# Side-chain swaps in a nanobody against a DUF5666 domain-containing protein

The target was a DUF5666 domain-containing protein from an unclassified Hyphomicrobium.

Target sequence: MRQLLQRSARLAILIAGNATASTAHHTYVKKYDSAKKLTLSGTVENVRFSNPHIFFTLETAKGSWTIETESIAVAKAKGLTTTHLKSGAKATVTGWPARGGGAELGLATISFPGGPSVSMRGTAR

Starting nanobody, numbered sequentially rather than by an antibody scheme: QVQLQESGGGLVQAGGSLRLSCAVSGITASKYAMYWYRQAPGKQRELVAIITKNGVEHYADSAKGRFTISRDNTKNTVYLQMDNLKPEDTAVYYCNALRYDDDYWGQGTQVTVSS

Modelled complex:
Amino acid sequence: MRQLLQRSARLAILIAGNATASTAHHTYVKKYDSAKKLTLSGTVENVRFSNPHIFFTLETAKGSWTIETESIAVAKAKGLTTTHLKSGAKATVTGWPARGGGAELGLATISFPGGPSVSMRGTAR
Amino acid sequence: QVQLQESGGGLVQAGGSLRLSCAVSGITASKYAMYWYRQAPGKQRELVAIITKNGVEHYADSAKGRFTISRDNTKNTVYLQMDNLKPEDTAVYYCNALRYDDDYWGQGTQVTVSS
């Protein structure tokens, strides 16, 4: 009477549909590992202050990390501007490493010595 | 079949050194972010070190300056060199390989640092 196999097929379709439908605006959730939050310190370089997301490189003693933030509008609303986010700036970031295994971080927080502290996201969502 | 097998743990006096090995089979370790974690009795598991697939390293504050992560691609093996060991470094040490949905763990190796 109740066929769990039919629900398995529907569940697989729903999972695949949700993953496909949400990839464009939920890439952050799938891209970064929320279980593995890191704290890095270094020098800001290679700032791409542009949409759809702002990127920069954090040069650390042990290598370079690519840091993904948000759109220009979101970043500015949270207090991240080019006044502080510029080449040569010292910064401490927290964030989540990329699931792809590269040196990429989704930004949670950034602070500048003697400058602002900015909370970009509370979770990897 | 994927296996991560840790070895090199044991009993060591404070101030001593150990090198942990994580022998990797079934995957190519250099395509993964490779992690060392540790867990002391009654405590939460904590990050120790990372080496990314691109060779970028990161260390927890407790490990900086004392521990070194490395990878030998010819042996498909990841290492944790631990120097100037302290009693608070006593834990089970776990190797972890992460890539997309692949999240592989070893069984752990015990490190015990006596005073």

All structures and binding outcomes described here were computed predictions, and none was measured experimentally.

## 1. Y59L and R99S

The first step paired Y59L in the binder's CDR2 with R99S in CDR3. Y59 had rested against target K62, while binder R99 only grazed target R99 and G100. Introducing both swaps gave essentially no shift in predicted binding.

L59 kept no steady contact, S99 still grazed target R99, and binder Y100 gained contact with that arginine. Neither original side chain appeared essential, although opposing effects could have cancelled. The starting design was retained.

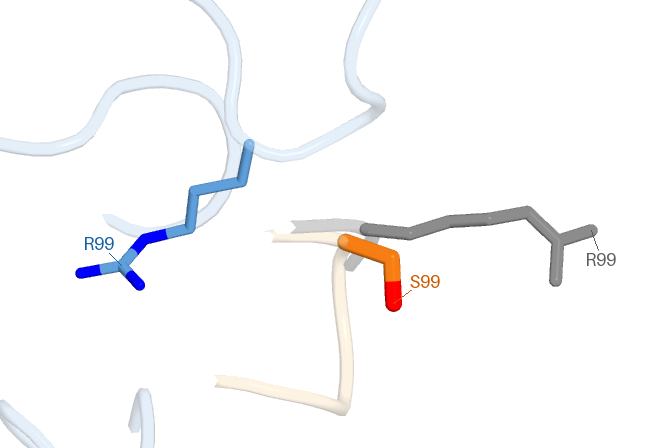
R99S near target R99, with the old binder laid onto the new pose, the old side chain in gray, the new one in orange and target residues in blue. Throughout, dashed lines are the polar contacts of just the one model drawn; a bond that most other predictions lack is treated as absent in the text.

## 2. N54D and L98M

N54D changed a CDR2 residue that brushed target G102 and A103, and L98M changed a CDR3 residue lying against target D33 and K36. The variant's predicted engagement with the target intensified.

D54 made the same faint contacts, whereas M98 kept both partners and also reached target R99. The longer, flexible methionine may have fitted better among these charged side chains, but this step could not separate the two swaps. Both were carried forward.

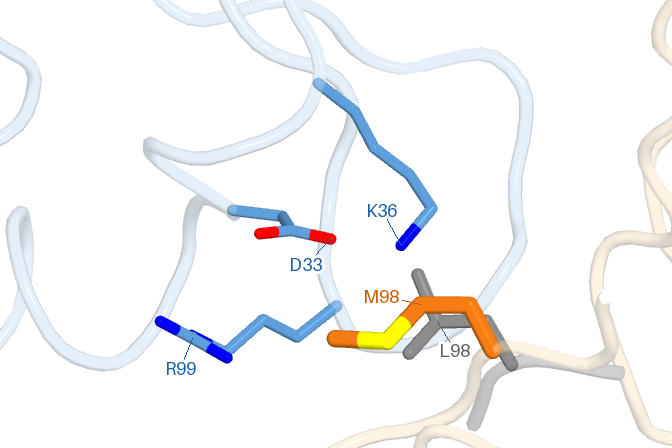
L98M with target D33, K36 and R99.

## 3. A33K and Y100I

A33K in CDR1 was combined with Y100I in CDR3. A33 had sat against target G101, and Y100 had touched target G100 while forming a backbone-to-backbone hydrogen bond with target R99. Together, the swaps strongly disfavored modelled binding.

The variant could not be placed reliably on the target and was dropped. Lysine may have been too large beside the target's glycine-rich loop, or branched isoleucine may have disturbed the backbone pairing.

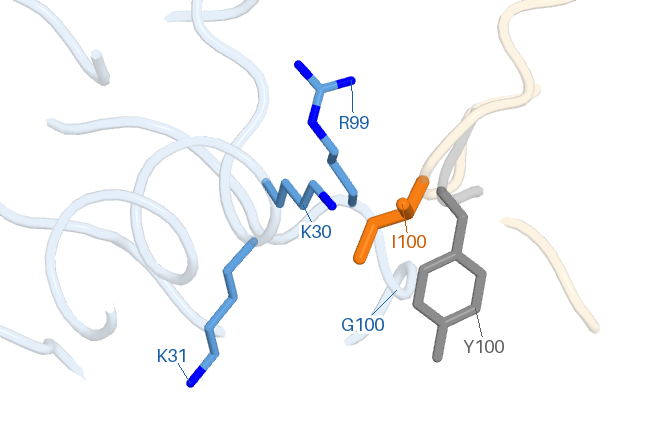
Y100I with target K30, K31, R99 and G100, the variant laid onto the earlier design's pose.

## 4. N96W

N96W replaced a CDR3 asparagine that hydrogen-bonded to target K36. The prediction was that this swap greatly weakened binding.

No dependable complex emerged. Tryptophan cannot accept a hydrogen bond from lysine as asparagine can, and its bulk probably crowded the site. N96 was kept.

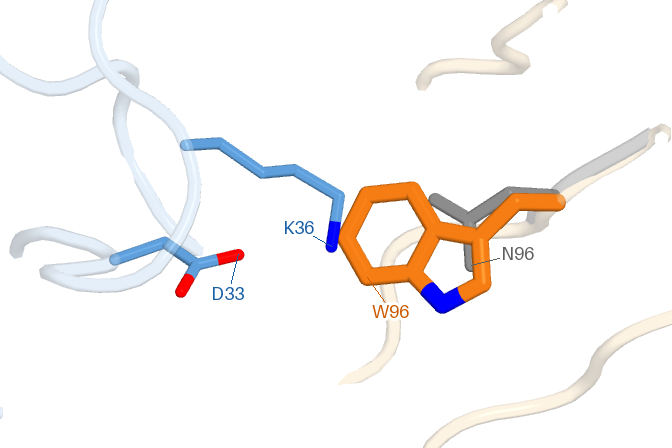
N96W with target D33 and K36, the variant laid onto the earlier design's pose.

## 5. K53S and V56Y

This step made two CDR2 swaps, K53S and V56Y. K53 had hydrogen-bonded to the backbone of target G100, paired backbones with G101 and lain along G101 and G102. V56 had nestled against target G63, W65 and A103. Introducing the pair produced a steep decline in predicted binding.

The binder's position became uncertain. Shortening the lysine, forcing a large ring into the valine's place, or both could have been responsible. Neither swap was retained.

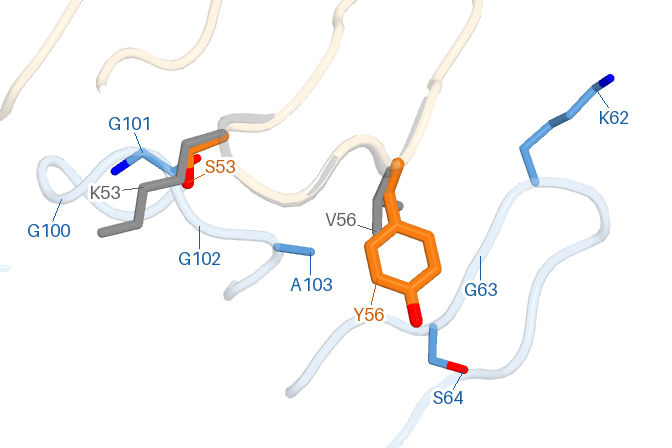
V56Y and K53S with target K62 to S64 and G100 to A103, the variant laid onto the earlier design's pose.

## 6. K53Y

K53Y put an aromatic ring in place of the lysine that ran along target G100 to G102. The variant's computed engagement faded sharply relative to the best design so far.

Y53 lay against all three glycines and kept the backbone pairing with target G101, but the hydrogen bond to G100 disappeared and the binder shifted. Surface contact apparently could not replace that bond, and the swap was discarded.

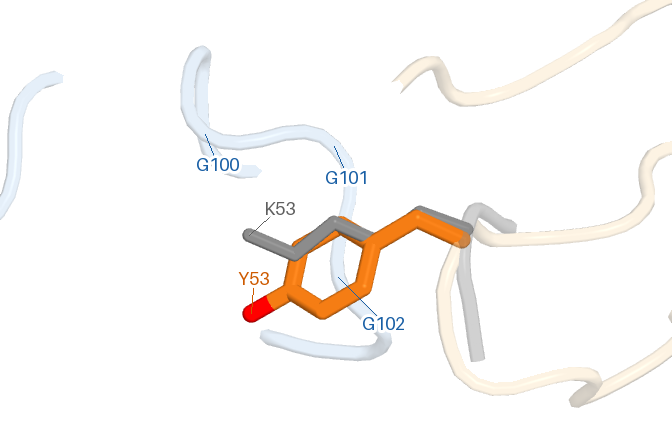
K53Y with target G100, G101 and G102.

## 7. T52I and D103G

T52I in CDR2 was paired with D103G in CDR3. T52 had fitted against target W65, G102 and A103, and D103 had formed a salt bridge with target K36. The combination heavily disfavored predicted binding.

The prediction settled on no clear arrangement. Glycine could not supply the salt bridge, and isoleucine may have overfilled the threonine's site, but this step did not apportion the loss. Both swaps were dropped.

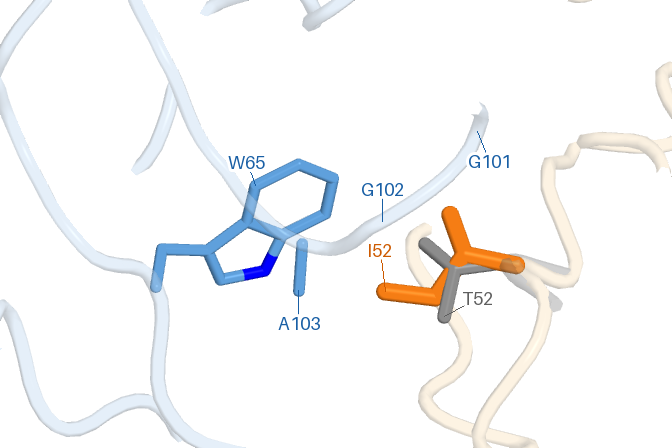
T52I with target W65 and G101 to A103, the variant laid onto the earlier design's pose.

## 8. M98Y

M98Y replaced the CDR3 methionine that touched target D33, K36 and R99. The swap was predicted to leave binding about unchanged.

Y98 kept these contacts and added hydrogen bonds to target D33 and R99. Binder Y37 switched from leaning on target K36 to hydrogen-bonding with it, while binder D103 lost its salt bridge to that lysine. Gains and losses plausibly balanced, and M98 stayed.

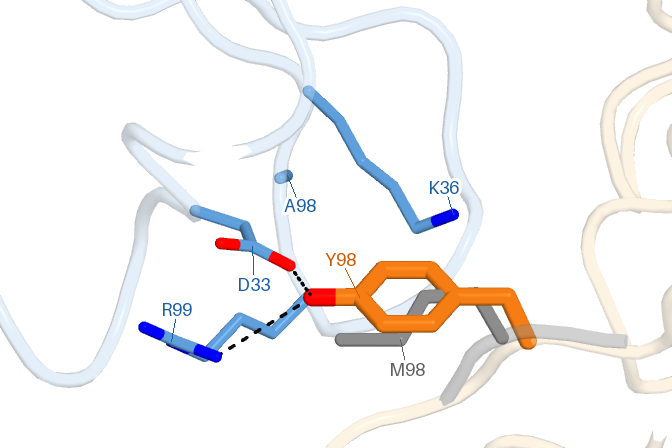
M98Y with target D33, K36, A98 and R99.

## 9. K53S

K53S, now made alone, shortened the CDR2 lysine that bonded to the backbone of target G100 and G101. Introducing it brought a large decline in computed binding.

The binder had no well-defined placement, so this swap was sufficient for a loss like that in step 5, leaving the effect of V56Y unknown. Serine was probably too short to reproduce the lysine's reach along the loop. K53 was retained.

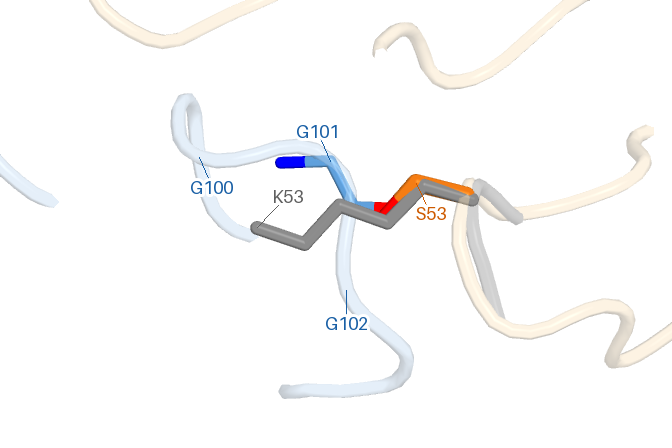
K53S with target G100 to G102, the variant laid onto the earlier design's pose.

## 10. E57G and Y59R

E57G and Y59R altered two CDR2 residues that rested against target K62, with E57 also pairing with its backbone. The variant's modelled engagement fell steeply.

G57 only skimmed target K62 and W65, R59 brought a positive charge close to K62, and binder M98 lost contact with target D33. Charge repulsion and a looser backbone were both plausible causes. Neither swap was carried forward.

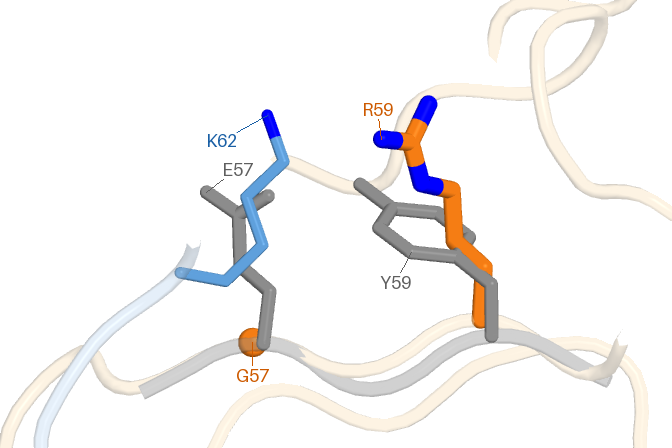
E57G and Y59R with target K62, the old binder laid onto the new pose.

## 11. T52V and E57D

T52V and E57D were made together in CDR2, where T52 had contacted target W65, G102 and A103, and E57 had held target K62. The pair strongly disfavored binding in the prediction.

No trustworthy bound structure was obtained. Valine resembles threonine in shape but lacks its hydroxyl, and aspartate keeps glutamate's charge on a shorter arm, so fine detail seemed to matter at one or both positions. The best design so far was unchanged.

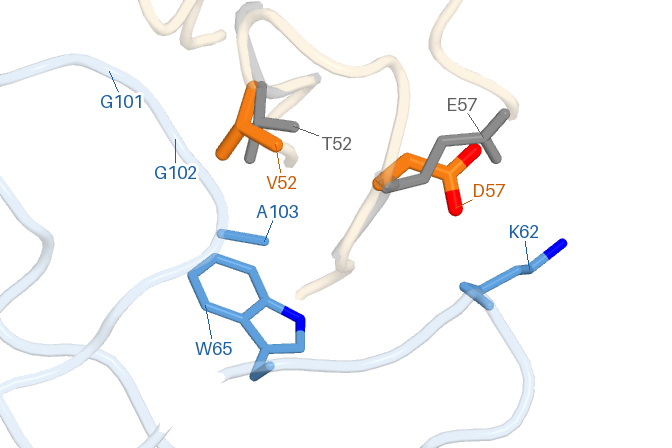
T52V and E57D with target K62, W65 and G101 to A103.

## 12. Y35F

Y35F removed the hydroxyl from a CDR1 tyrosine that lay against target K36. The prediction was that this strengthened binding.

F35 still touched K36, and binder M98 gained contact with target P97. Binder Y37 and I50 lost their contacts with target K36 and L38, respectively. A less polar ring may have let its neighbors settle more favorably, although the contacts did not clearly explain the gain. Y35F joined the best design so far.

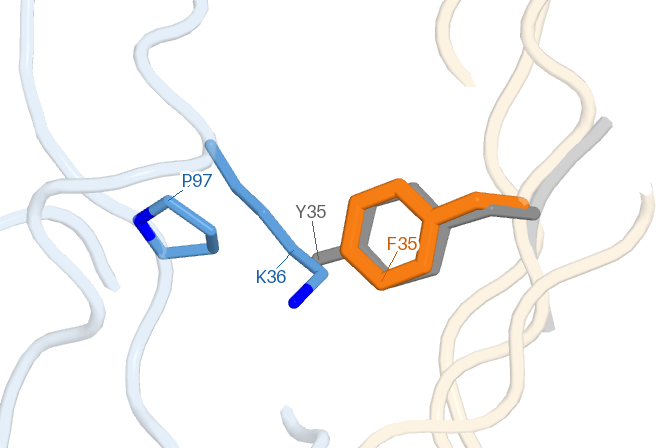
Y35F with target K36 and P97.

## 13. M98R

M98R placed a positive charge at the CDR3 position that now touched target D33, K36, P97 and R99. Introducing it caused a large drop in predicted binding.

R98 formed a salt bridge with target D33 but sat near the positive charges of target K36 and R99. Binder D103 lost both its salt bridge to K36 and its unfavorable proximity to D33. Repulsion and the lost bridge probably outweighed the gains, which included contacts from binder I50 to target L38 and binder Y100 to target R99. M98 was kept.

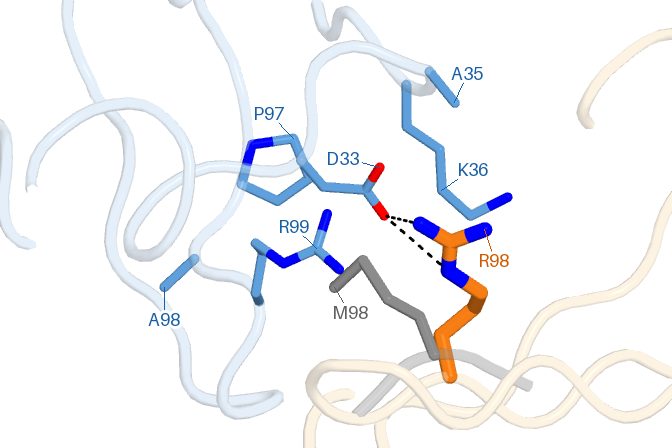
M98R with target D33, A35, K36 and P97 to R99.

## 14. D54N

D54N restored the original CDR2 asparagine in place of an aspartate that lightly touched target G102. The variant's expected engagement faded.

N54 grazed target G102 and A103, a difference too small to explain the result. The reversal did indicate that aspartate contributed in its own right, at least in this background, and D54 remained.

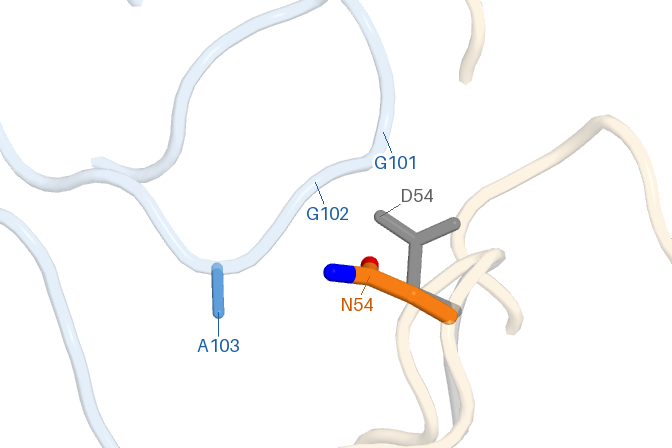
D54N with target G101, G102 and A103.

## 15. T52I

T52I, this time alone, enlarged the CDR2 residue tucked against target W65, G102 and A103. It strongly disfavored computed binding.

The binder again lacked a reliable position, even with its D103 intact. Taken with the valine-containing variant of step 11, this suggested a site suited to a small, hydroxyl-bearing side chain, although valine was never tested alone. T52 stayed.

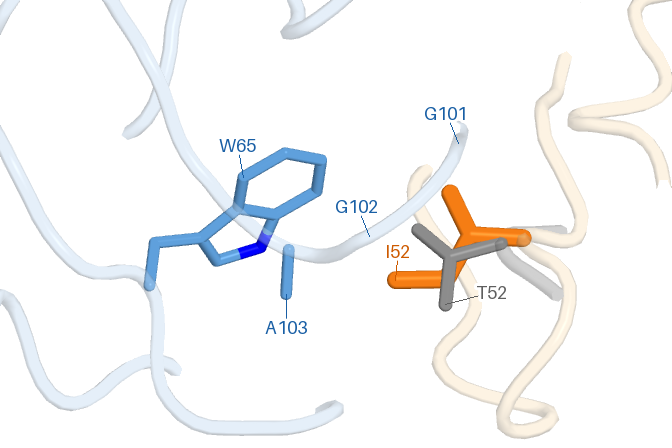
T52I with target W65 and G101 to A103.

## 16. D54G

D54G removed the CDR2 side chain at a position in marginal contact with target G102. The swap was predicted to weaken binding greatly.

G54 made no lasting contact, the binder moved on the target, and binder H58 lost a hydrogen bond to the backbone of target T39. Position 54 may have acted through the shape of CDR2, with aspartate supporting it better than asparagine and much better than flexible glycine. The swap was rejected.

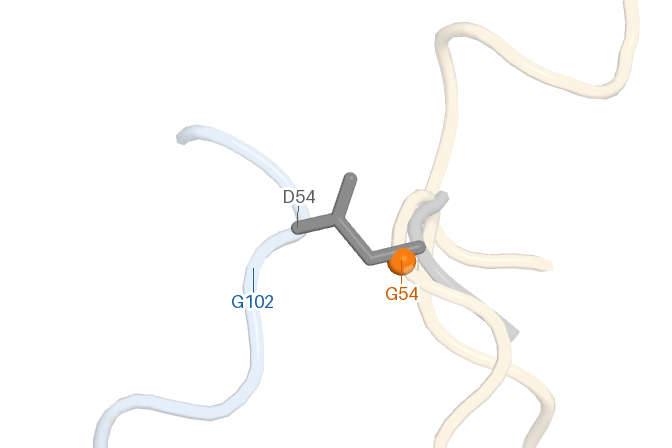
D54G with target G102.

## 17. H58N

H58N replaced the CDR2 histidine that hydrogen-bonded to the backbone of target T39 and leaned on target L40. Introducing it gave an improvement in predicted binding.

N58 preserved both interactions, and binder I50 regained contact with target L38. The smaller amide may have allowed a closer fit to this target strand while still satisfying its backbone. The swap was carried forward.

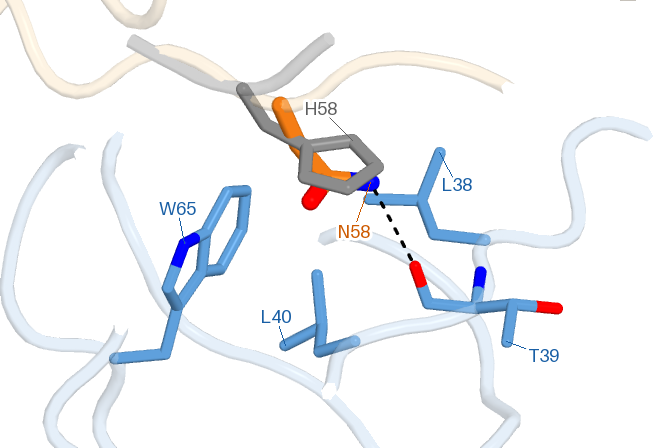
H58N with target L38, T39, L40 and W65.

## 18. M98Q

M98Q substituted a polar side chain of similar length for the CDR3 methionine touching target D33, K36, P97 and R99. The variant's modelled engagement weakened.

Q98 touched and hydrogen-bonded to target D33 and K36 but no longer reached P97 or R99, while binder Y37 regained contact with K36. The new bonds probably did not repay the lost nonpolar contact and the cost of removing water from an amide. M98 was retained.

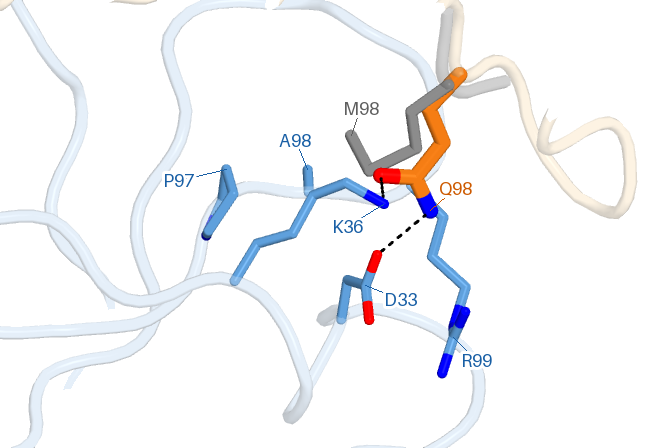
M98Q with target D33, K36 and P97 to R99.

## The resulting design and the target's preferences

The best design overall came from step 17 and carried Y35F, N54D, H58N and L98M. Its predicted binding was far better than that of the starting nanobody, and its interface was modelled with confidence.

Final sequence: QVQLQESGGGLVQAGGSLRLSCAVSGITASKYAMFWYRQAPGKQRELVAIITKDGVENYADSAKGRFTISRDNTKNTVYLQMDNLKPEDTAVYYCNAMRYDDDYWGQGTQVTVSS

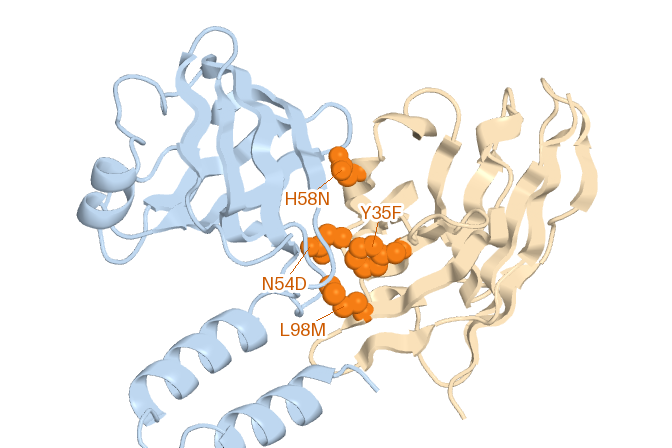
The whole final complex, with the target in pale blue, the binder in pale orange and the side chains that differ from the start as orange spheres.

CDR2 carried much of the modelled interface. Binder T52, K53 and V56, with A33 from CDR1, fitted against the target's G100 to A103 loop and nearby W65. Binder K53, E57, N58 and Y100 hydrogen-bonded to the target's backbone, while binder L47 and I50 covered target L38. The predictions favored threonine at binder position 52, lysine at 53, aspartate at 54 despite its scant contact, and a compact amide at 58.

Around target D33, K36 and R99, the predictions favored largely nonpolar contact from the binder: phenylalanine at 35 and methionine at 98, with D103 supplying a salt bridge to K36. Tyrosine was tolerated at 98, but added hydrogen bonds there brought no net gain.

The swaps to avoid, according to the predictions, were isoleucine at 52, serine or tyrosine at 53, glycine or asparagine at 54, tryptophan at 96, and arginine or glutamine at 98. Changes at binder positions 33, 56, 57, 100 and 103, along with T52V and Y59R, fared poorly in pairs but were never made alone, so their individual costs remained unresolved.